# Fitting a nanobody to a Bacillus group-specific protein

Our target is a group-specific protein from Bacillus: MFKKIGVITLLFFLLSTNAFANTNKQIEVFDCKKEMVVQKQSLDAAIQKEAVQYAESITGPFKNLNVVPKDGHMIKIPLSKPVPITNQWLHTTIDEVLILLPLNEKPYIMLYDDENNPHFYYVKGDPKILLKQMNVKL

Our starting nanobody is: EVQLVESGGGLVQPGRSLTLSCAASGFTLSNLFSGWYRQAPGKQRELVAAILGGSTYYADSVKGRFTISRDNAKNSIYLQMNSLRPEDTALYYCAALDFDPLKTYWGQGTQVTVSS

Here is the predicted structure of the unmutated complex.
Amino acid sequence: MFKKIGVITLLFFLLSTNAFANTNKQIEVFDCKKEMVVQKQSLDAAIQKEAVQYAESITGPFKNLNVVPKDGHMIKIPLSKPVPITNQWLHTTIDEVLILLPLNEKPYIMLYDDENNPHFYYVKGDPKILLKQMNVKL
Amino acid sequence: EVQLVESGGGLVQPGRSLTLSCAASGFTLSNLFSGWYRQAPGKQRELVAAILGGSTYYADSVKGRFTISRDNAKNSIYLQMNSLRPEDTALYYCAALDFDPLKTYWGQGTQVTVSS
Repeated sequence: MFKKIGVITLLFFLLSTNAFANTNKQIEVFDCKKEMVVQKQSLDAAIQKEAVQYAESITGPFKNLNVVPKDGHMIKIPLSKPVPITNQWLHTTIDEVLILLPLNEKPYIMLYDDENNPHFYYVKGDPKILLKQMNVKL
Repeated sequence: EVQLVESGGGLVQPGRSLTLSCAASGFTLSNLFSGWYRQAPGKQRELVAAILGGSTYYADSVKGRFTISRDNAKNSIYLQMNSLRPEDTALYYCAALDFDPLKTYWGQGTQVTVSS
């Protein structure tokens, strides 16, 4: 009886460790007013595809010096596979997209370059729809 | 241990200057959005100044009087506060935001009191 209980306990510990390792790449939603992550979820192919489409549709650099919204949300979307981005502003391979969704202002994104310097851009489309798609509680 | 430690607060007369310092340990500031917040009694906490890479931000109420800087070798940020006014009286917090993972770091705060 103890040997069977010991095996179950060991398996539970191993499963817990594997669960933490499997969450290394997560989509995160940050509430700018609360100043905290309010939602995490596993990678989602549809959300990743949408994030890549925004990163491929850069319309120009974000020019404001205040790059973190006071109110609104940020969504970190890791990419399971790196994506090359080549345009007049950026020639790099990205492995994540940060979506910045200020309250009542135009959305923008952040991409890291090959030296891990952040760069901020306006994009085509309506990235605010991600909040609804992910059921983010407003 | 991961922490932000502020120093340099105190009591000063109006029109005088103070320099706040904030040292980070356990993580690197250089690519993080980092800056100073303040909270006066009965008011909401507000961003005063921030730095990310070579870019800076200032609240309208402090533009021209306050200057933020970063020393990457010392893993520290500074707030030079000139021409201090009684309305600058507040608890000043050093803070940083890492974009990956999305995580905030807060200091314990340092009191600045501007009074005759």

Numbering is sequential along each chain, with no antibody scheme. Nothing here is measured: all structures and binding effects are computed predictions.

The target's site combines hydrophobic strand residues, including F30, M74, L98, M110 and F120, with a loop carrying N66, V67 and V68, and the charged E35, K76 and E96. The nanobody meets it mainly with CDR3, its third binding loop. We compare each variant with the working design, meaning the best so far.

## CDR3 and its neighbouring loops

If the binder undergoes K103->R, its complex with the target is predicted to form more readily. Neither lysine nor arginine at this CDR3 position holds a steady contact with the target, so the contacts don't explain the gain. R103 enters the working design.

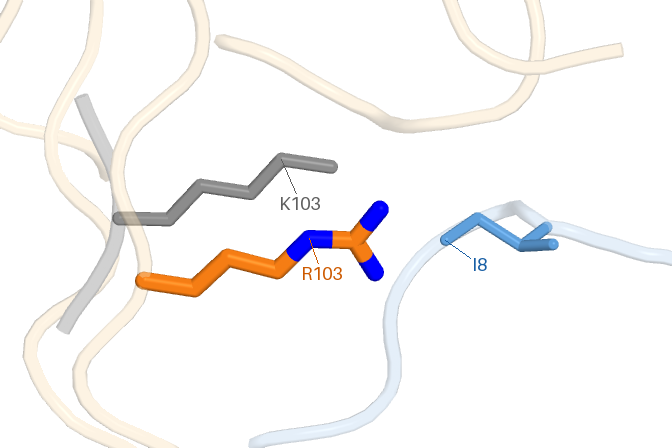
K103->R with target I8, showing the old side chain in gray, the new in orange and the target in blue. Throughout, dashed lines are the polar contacts of just the one model drawn; the description keeps to bonds found in a majority of the models.

For Y57->S in CDR2 together with D100->G in CDR3, predicted affinity goes sharply down. Tyrosine rests against target L65 and N66; serine keeps the first contact and hydrogen-bonds to the second. Glycine trades aspartate's salt bridge to target K76 for backbone hydrogen bonds to target K76 and Y112. Elsewhere, CDR3 loses contacts with target F30 and E28. We can't apportion the blame, and the pair is set aside.

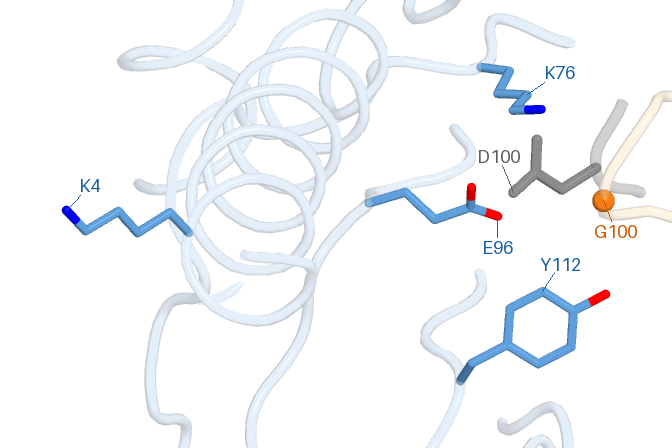
D100->G, with target K76, E96 and Y112.

Once F27->L is in the sequence, affinity is expected to be much lower. Neither side chain at this CDR1 position steadily touches the target. Yet binder T104 lets go of target F30 and E35, while binder L52 picks up target V67. Perhaps the ring supports the binder's own loop shape. We keep F27.

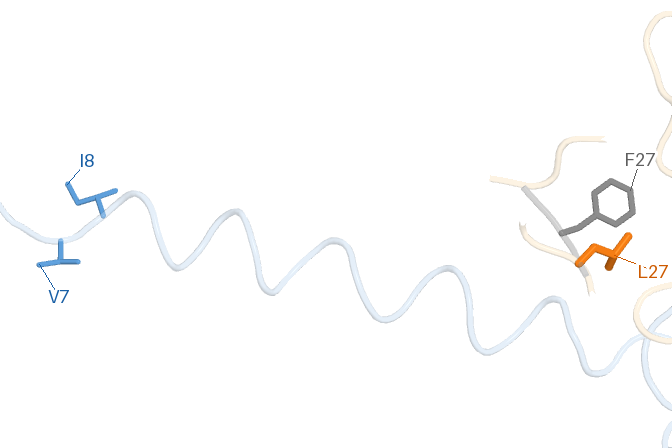
F27->L, with target V7 and I8.

Binding-wise, the D100->N variant is predicted to be badly impaired. Aspartate pairs with target K76 but sits close to the like charge of target E96. Neutral asparagine hydrogen-bonds to both. The inference is that, for a side chain of this size, the salt bridge is worth more than relief from repulsion. The working design is unchanged.

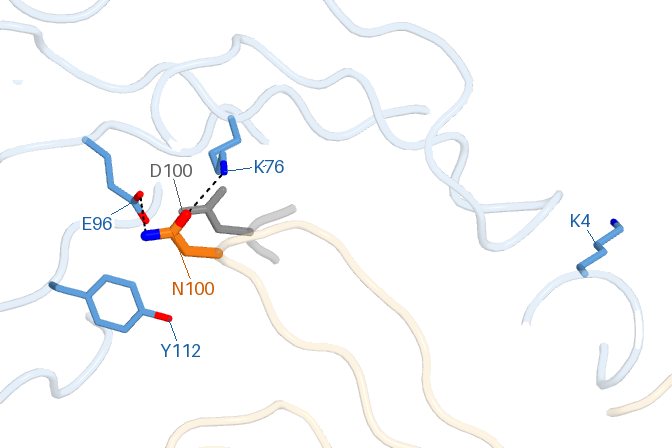
D100->N, with target K76, E96 and Y112.

## CDR1 against the target's loop

It would seem that F33->T leaves computed affinity lower. The phenylalanine lies against target V67 and V68. With the smaller threonine, which meets target L65 and V67, the pose shifts. Binder Y37 reaches the target's loop, but binder Y57 loses target N66, and binder L97 loses target F30 and V68. We keep F33.

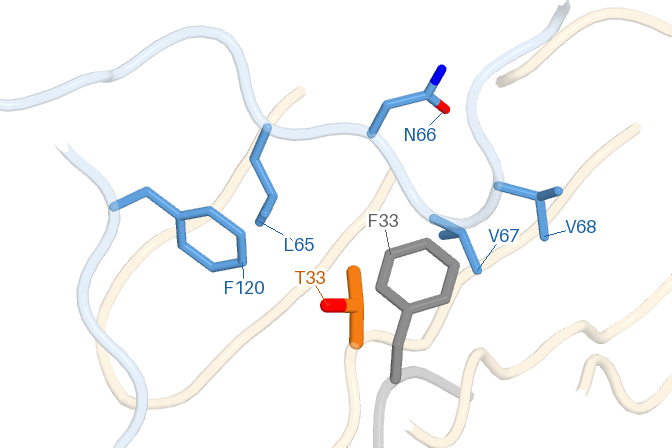
F33->T, with target L65, N66, V67 and V68.

If the binder takes F33->N instead, the complex is predicted to form far less readily. No reliable pose emerges, so we have no new contacts to read. A small polar amide is plausibly a poor replacement for a ring against two valines, and F33 stays.

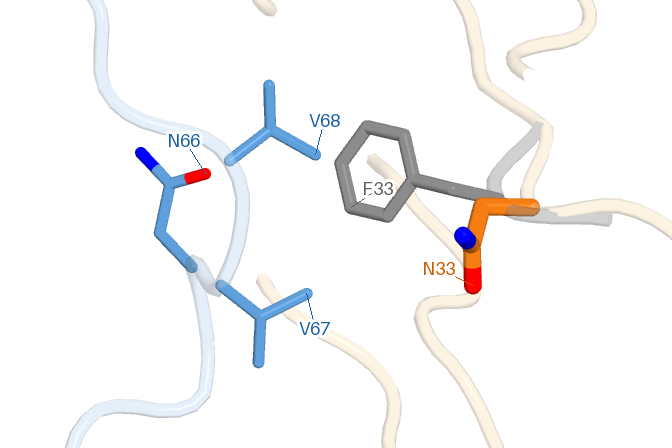
F33->N laid onto the working design's pose, with target N66, V67 and V68.

## CDR3 across the target's strands

With L97->F and D100->G together, predicted affinity goes up. Phenylalanine keeps leucine's contacts with target F30 and V68 and adds target M74. Glycine again gives up the salt bridge, escapes the repulsion from target E96, and bonds through its backbone to target K76 and Y112. The binder also gains contacts along the target's loop, though its L102 loses a hydrogen bond to target E28 and its T104 loosens from target F30 and E35.

Notice that the same glycine appears earlier in a losing pair. Its partner substitution evidently matters, but neither change here is tested alone. We carry both forward.

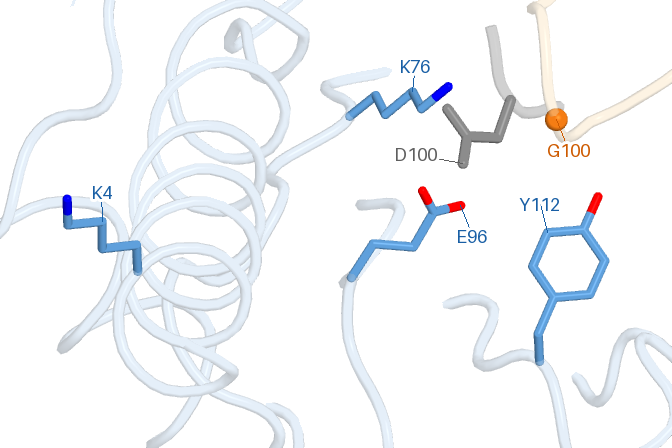
D100->G, made alongside L97->F, with target K76, E96 and Y112.

Once D98->Q is in place, modelled affinity is much lower. The aspartate only grazes target Y112, and glutamine has no lasting contact. But binder G100 loses both backbone hydrogen bonds and binder F99 loses target V67, even as binder L102 regains its bond to target E28. D98 may hold CDR3 in shape, and it stays.

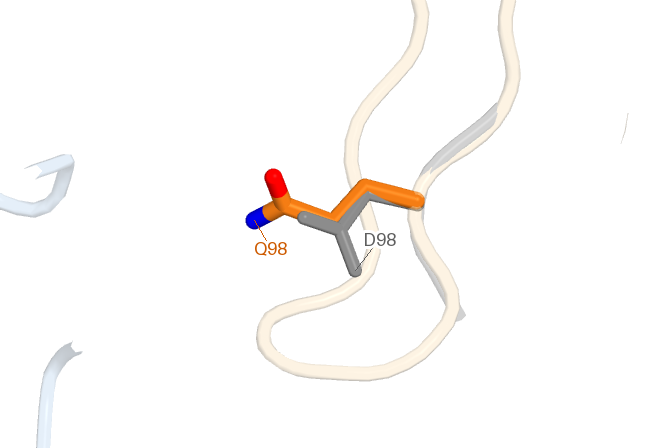
D98->Q, with the working design laid onto the variant's pose.

As for binding, the variant with N31->Q and F99->E is predicted to be severely impaired, and it has no dependable pose. Binder N31, in CDR1, only brushes the target, whereas binder F99 nestles among target V67, V68, L98, M110 and F120. Placing a charge in that hydrophobic patch is the likelier problem, though the pair can't prove it. Neither substitution is kept.

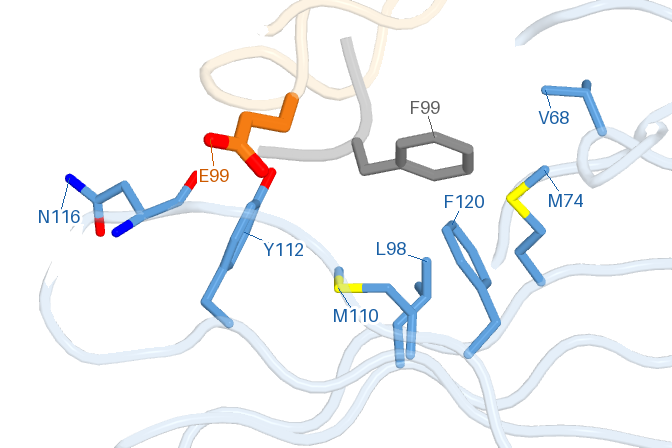
F99->E laid onto the working design's pose, with target V68, M74, L98, M110 and F120.

It would seem that F97->V leaves predicted affinity far lower. Where the ring spans target F30, V68 and M74, valine reaches only V68. Binder F33 also loses target N66, and binder L102 loses target V37. Valine is probably too short to fill this space, so F97 remains.

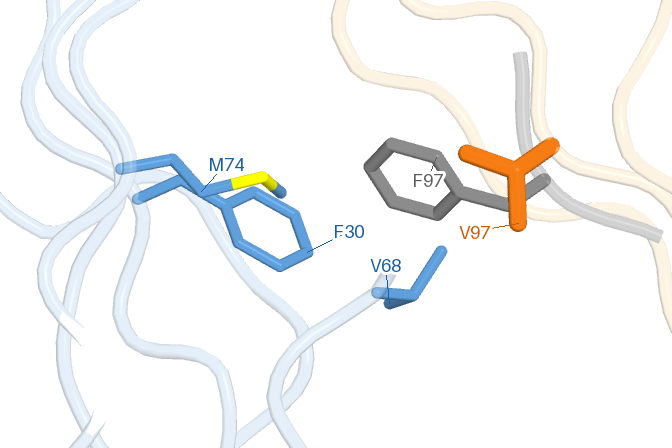
F97->V, with target F30, V68 and M74.

## Around target E35 and the hydrophobic patch

If the binder undergoes T104->R, the complex is expected to form more readily. Threonine at this CDR3 position now hardly reaches target F30 and E35. Arginine, long and positively charged, lies against E35 and forms a salt bridge with it, the likely source of the gain. R104 joins the working design.

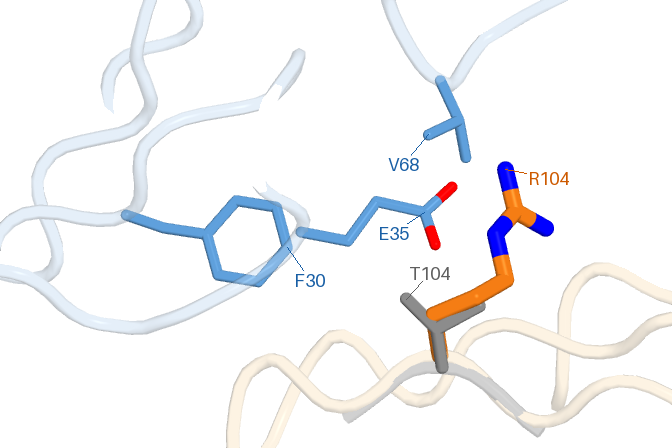
T104->R, with target F30, E35 and V68.

For F99->M, the affinity prediction points down. Methionine retains target V67, L98, M110 and F120 but misses V68 and M74, and binder L47, L102 and W106 each lose a contact. A flexible hydrophobic chain apparently covers this patch less well than a flat ring. We keep F99.

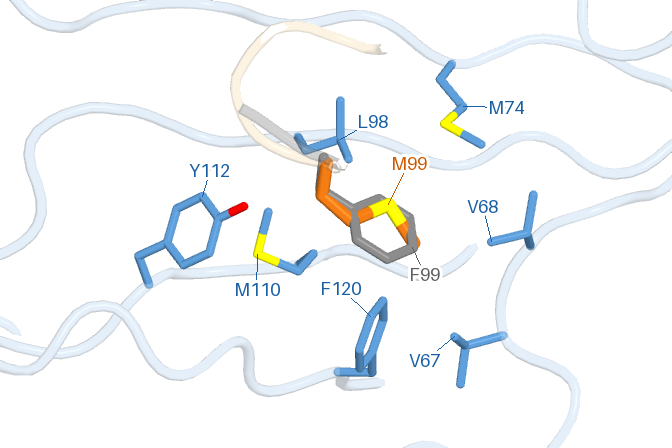
F99->M, with target V67, V68, M74, L98, M110 and F120.

Once L102->Y is in CDR3, affinity is predicted to be much lower. Tyrosine keeps leucine's contacts with target F30, V37, K76 and L98, adding M74 and a hydrogen bond to the K76 backbone. Meanwhile, the binder's framework residue W106 loses its packing and hydrogen bond with target E35. The extra bulk may unsettle the neighbouring interface, so L102 stays.

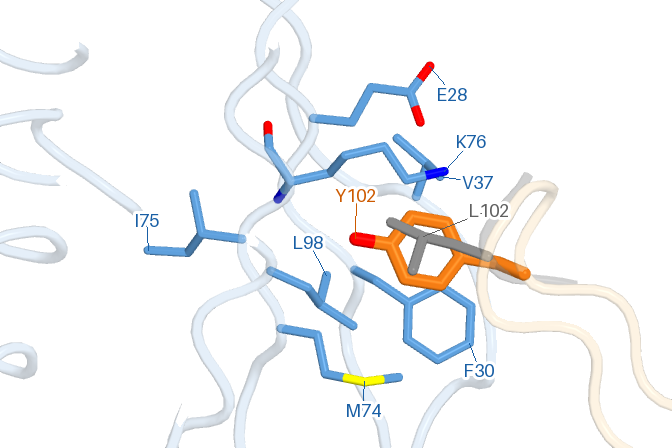
L102->Y, with target F30, V37, M74, K76 and L98.

Binding-wise, the variant with F33->L and R104->K is heavily impaired in the prediction. Leucine only skims the target loop that phenylalanine presses against, and lysine, despite its charge, fails to keep arginine's salt bridge with target E35. Both substitutions look conservative, and either could account for the drop. We take neither.

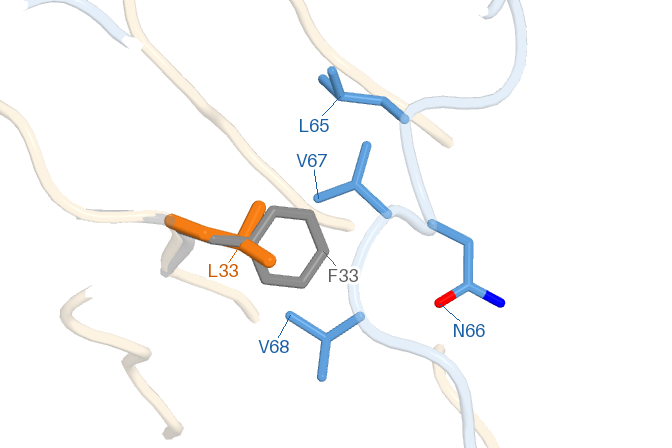
F33->L, with target L65, N66, V67 and V68.

It would seem that F99->W leaves computed affinity lower. Tryptophan touches the same target residues as phenylalanine, but binder G100 loses its hydrogen bond to target Y112, and binder L102 loses target L98. The larger ring probably nudges its neighbours out of place. F99 stays.

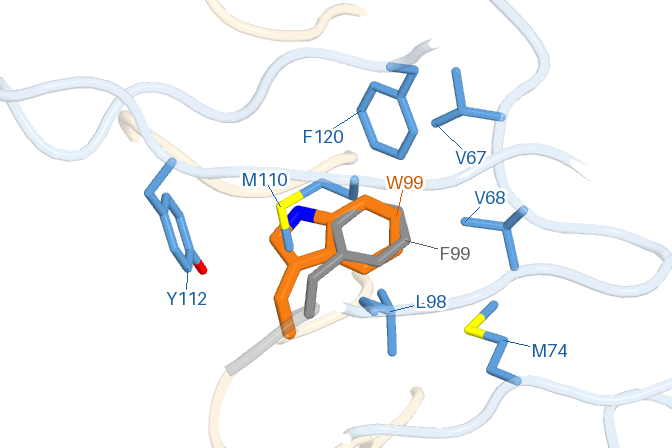
F99->W, with target V67, V68, M74, L98, M110, Y112 and F120.

## The interface as a whole

The best design in the series carries L97->F, D100->G, K103->R and T104->R. It ranks far above the start in predicted binding, with a confidently modelled interface.

Here is its sequence: EVQLVESGGGLVQPGRSLTLSCAASGFTLSNLFSGWYRQAPGKQRELVAAILGGSTYYADSVKGRFTISRDNAKNSIYLQMNSLRPEDTALYYCAAFDFGPLRRYWGQGTQVTVSS

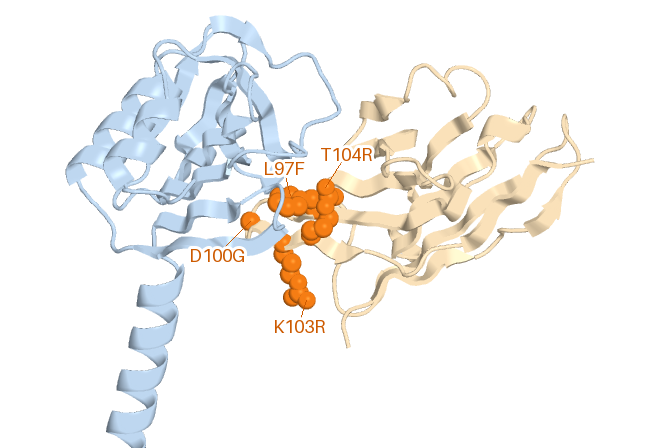
The final complex, with the target in pale blue, the binder in pale orange and side chains that differ from the start as orange spheres.

So what does this target want? The predictions favor phenylalanine at binder positions 33, 97 and 99, covering the target's loop valines and hydrophobic strands, with leucine beside them at 102. They favor arginine at 104 to pair with target E35 and, in company with F97, glycine at 100, whose backbone bonds to target K76 and Y112. They also prefer binder F27, D98 and R103, which make little or no direct contact.

They argue against small or polar residues in place of the three interface rings, extra bulk at 99 or 102 and, more tentatively, a charge at 99. Here a side chain seems to do best when it fills its space and leaves its neighbours' contacts intact.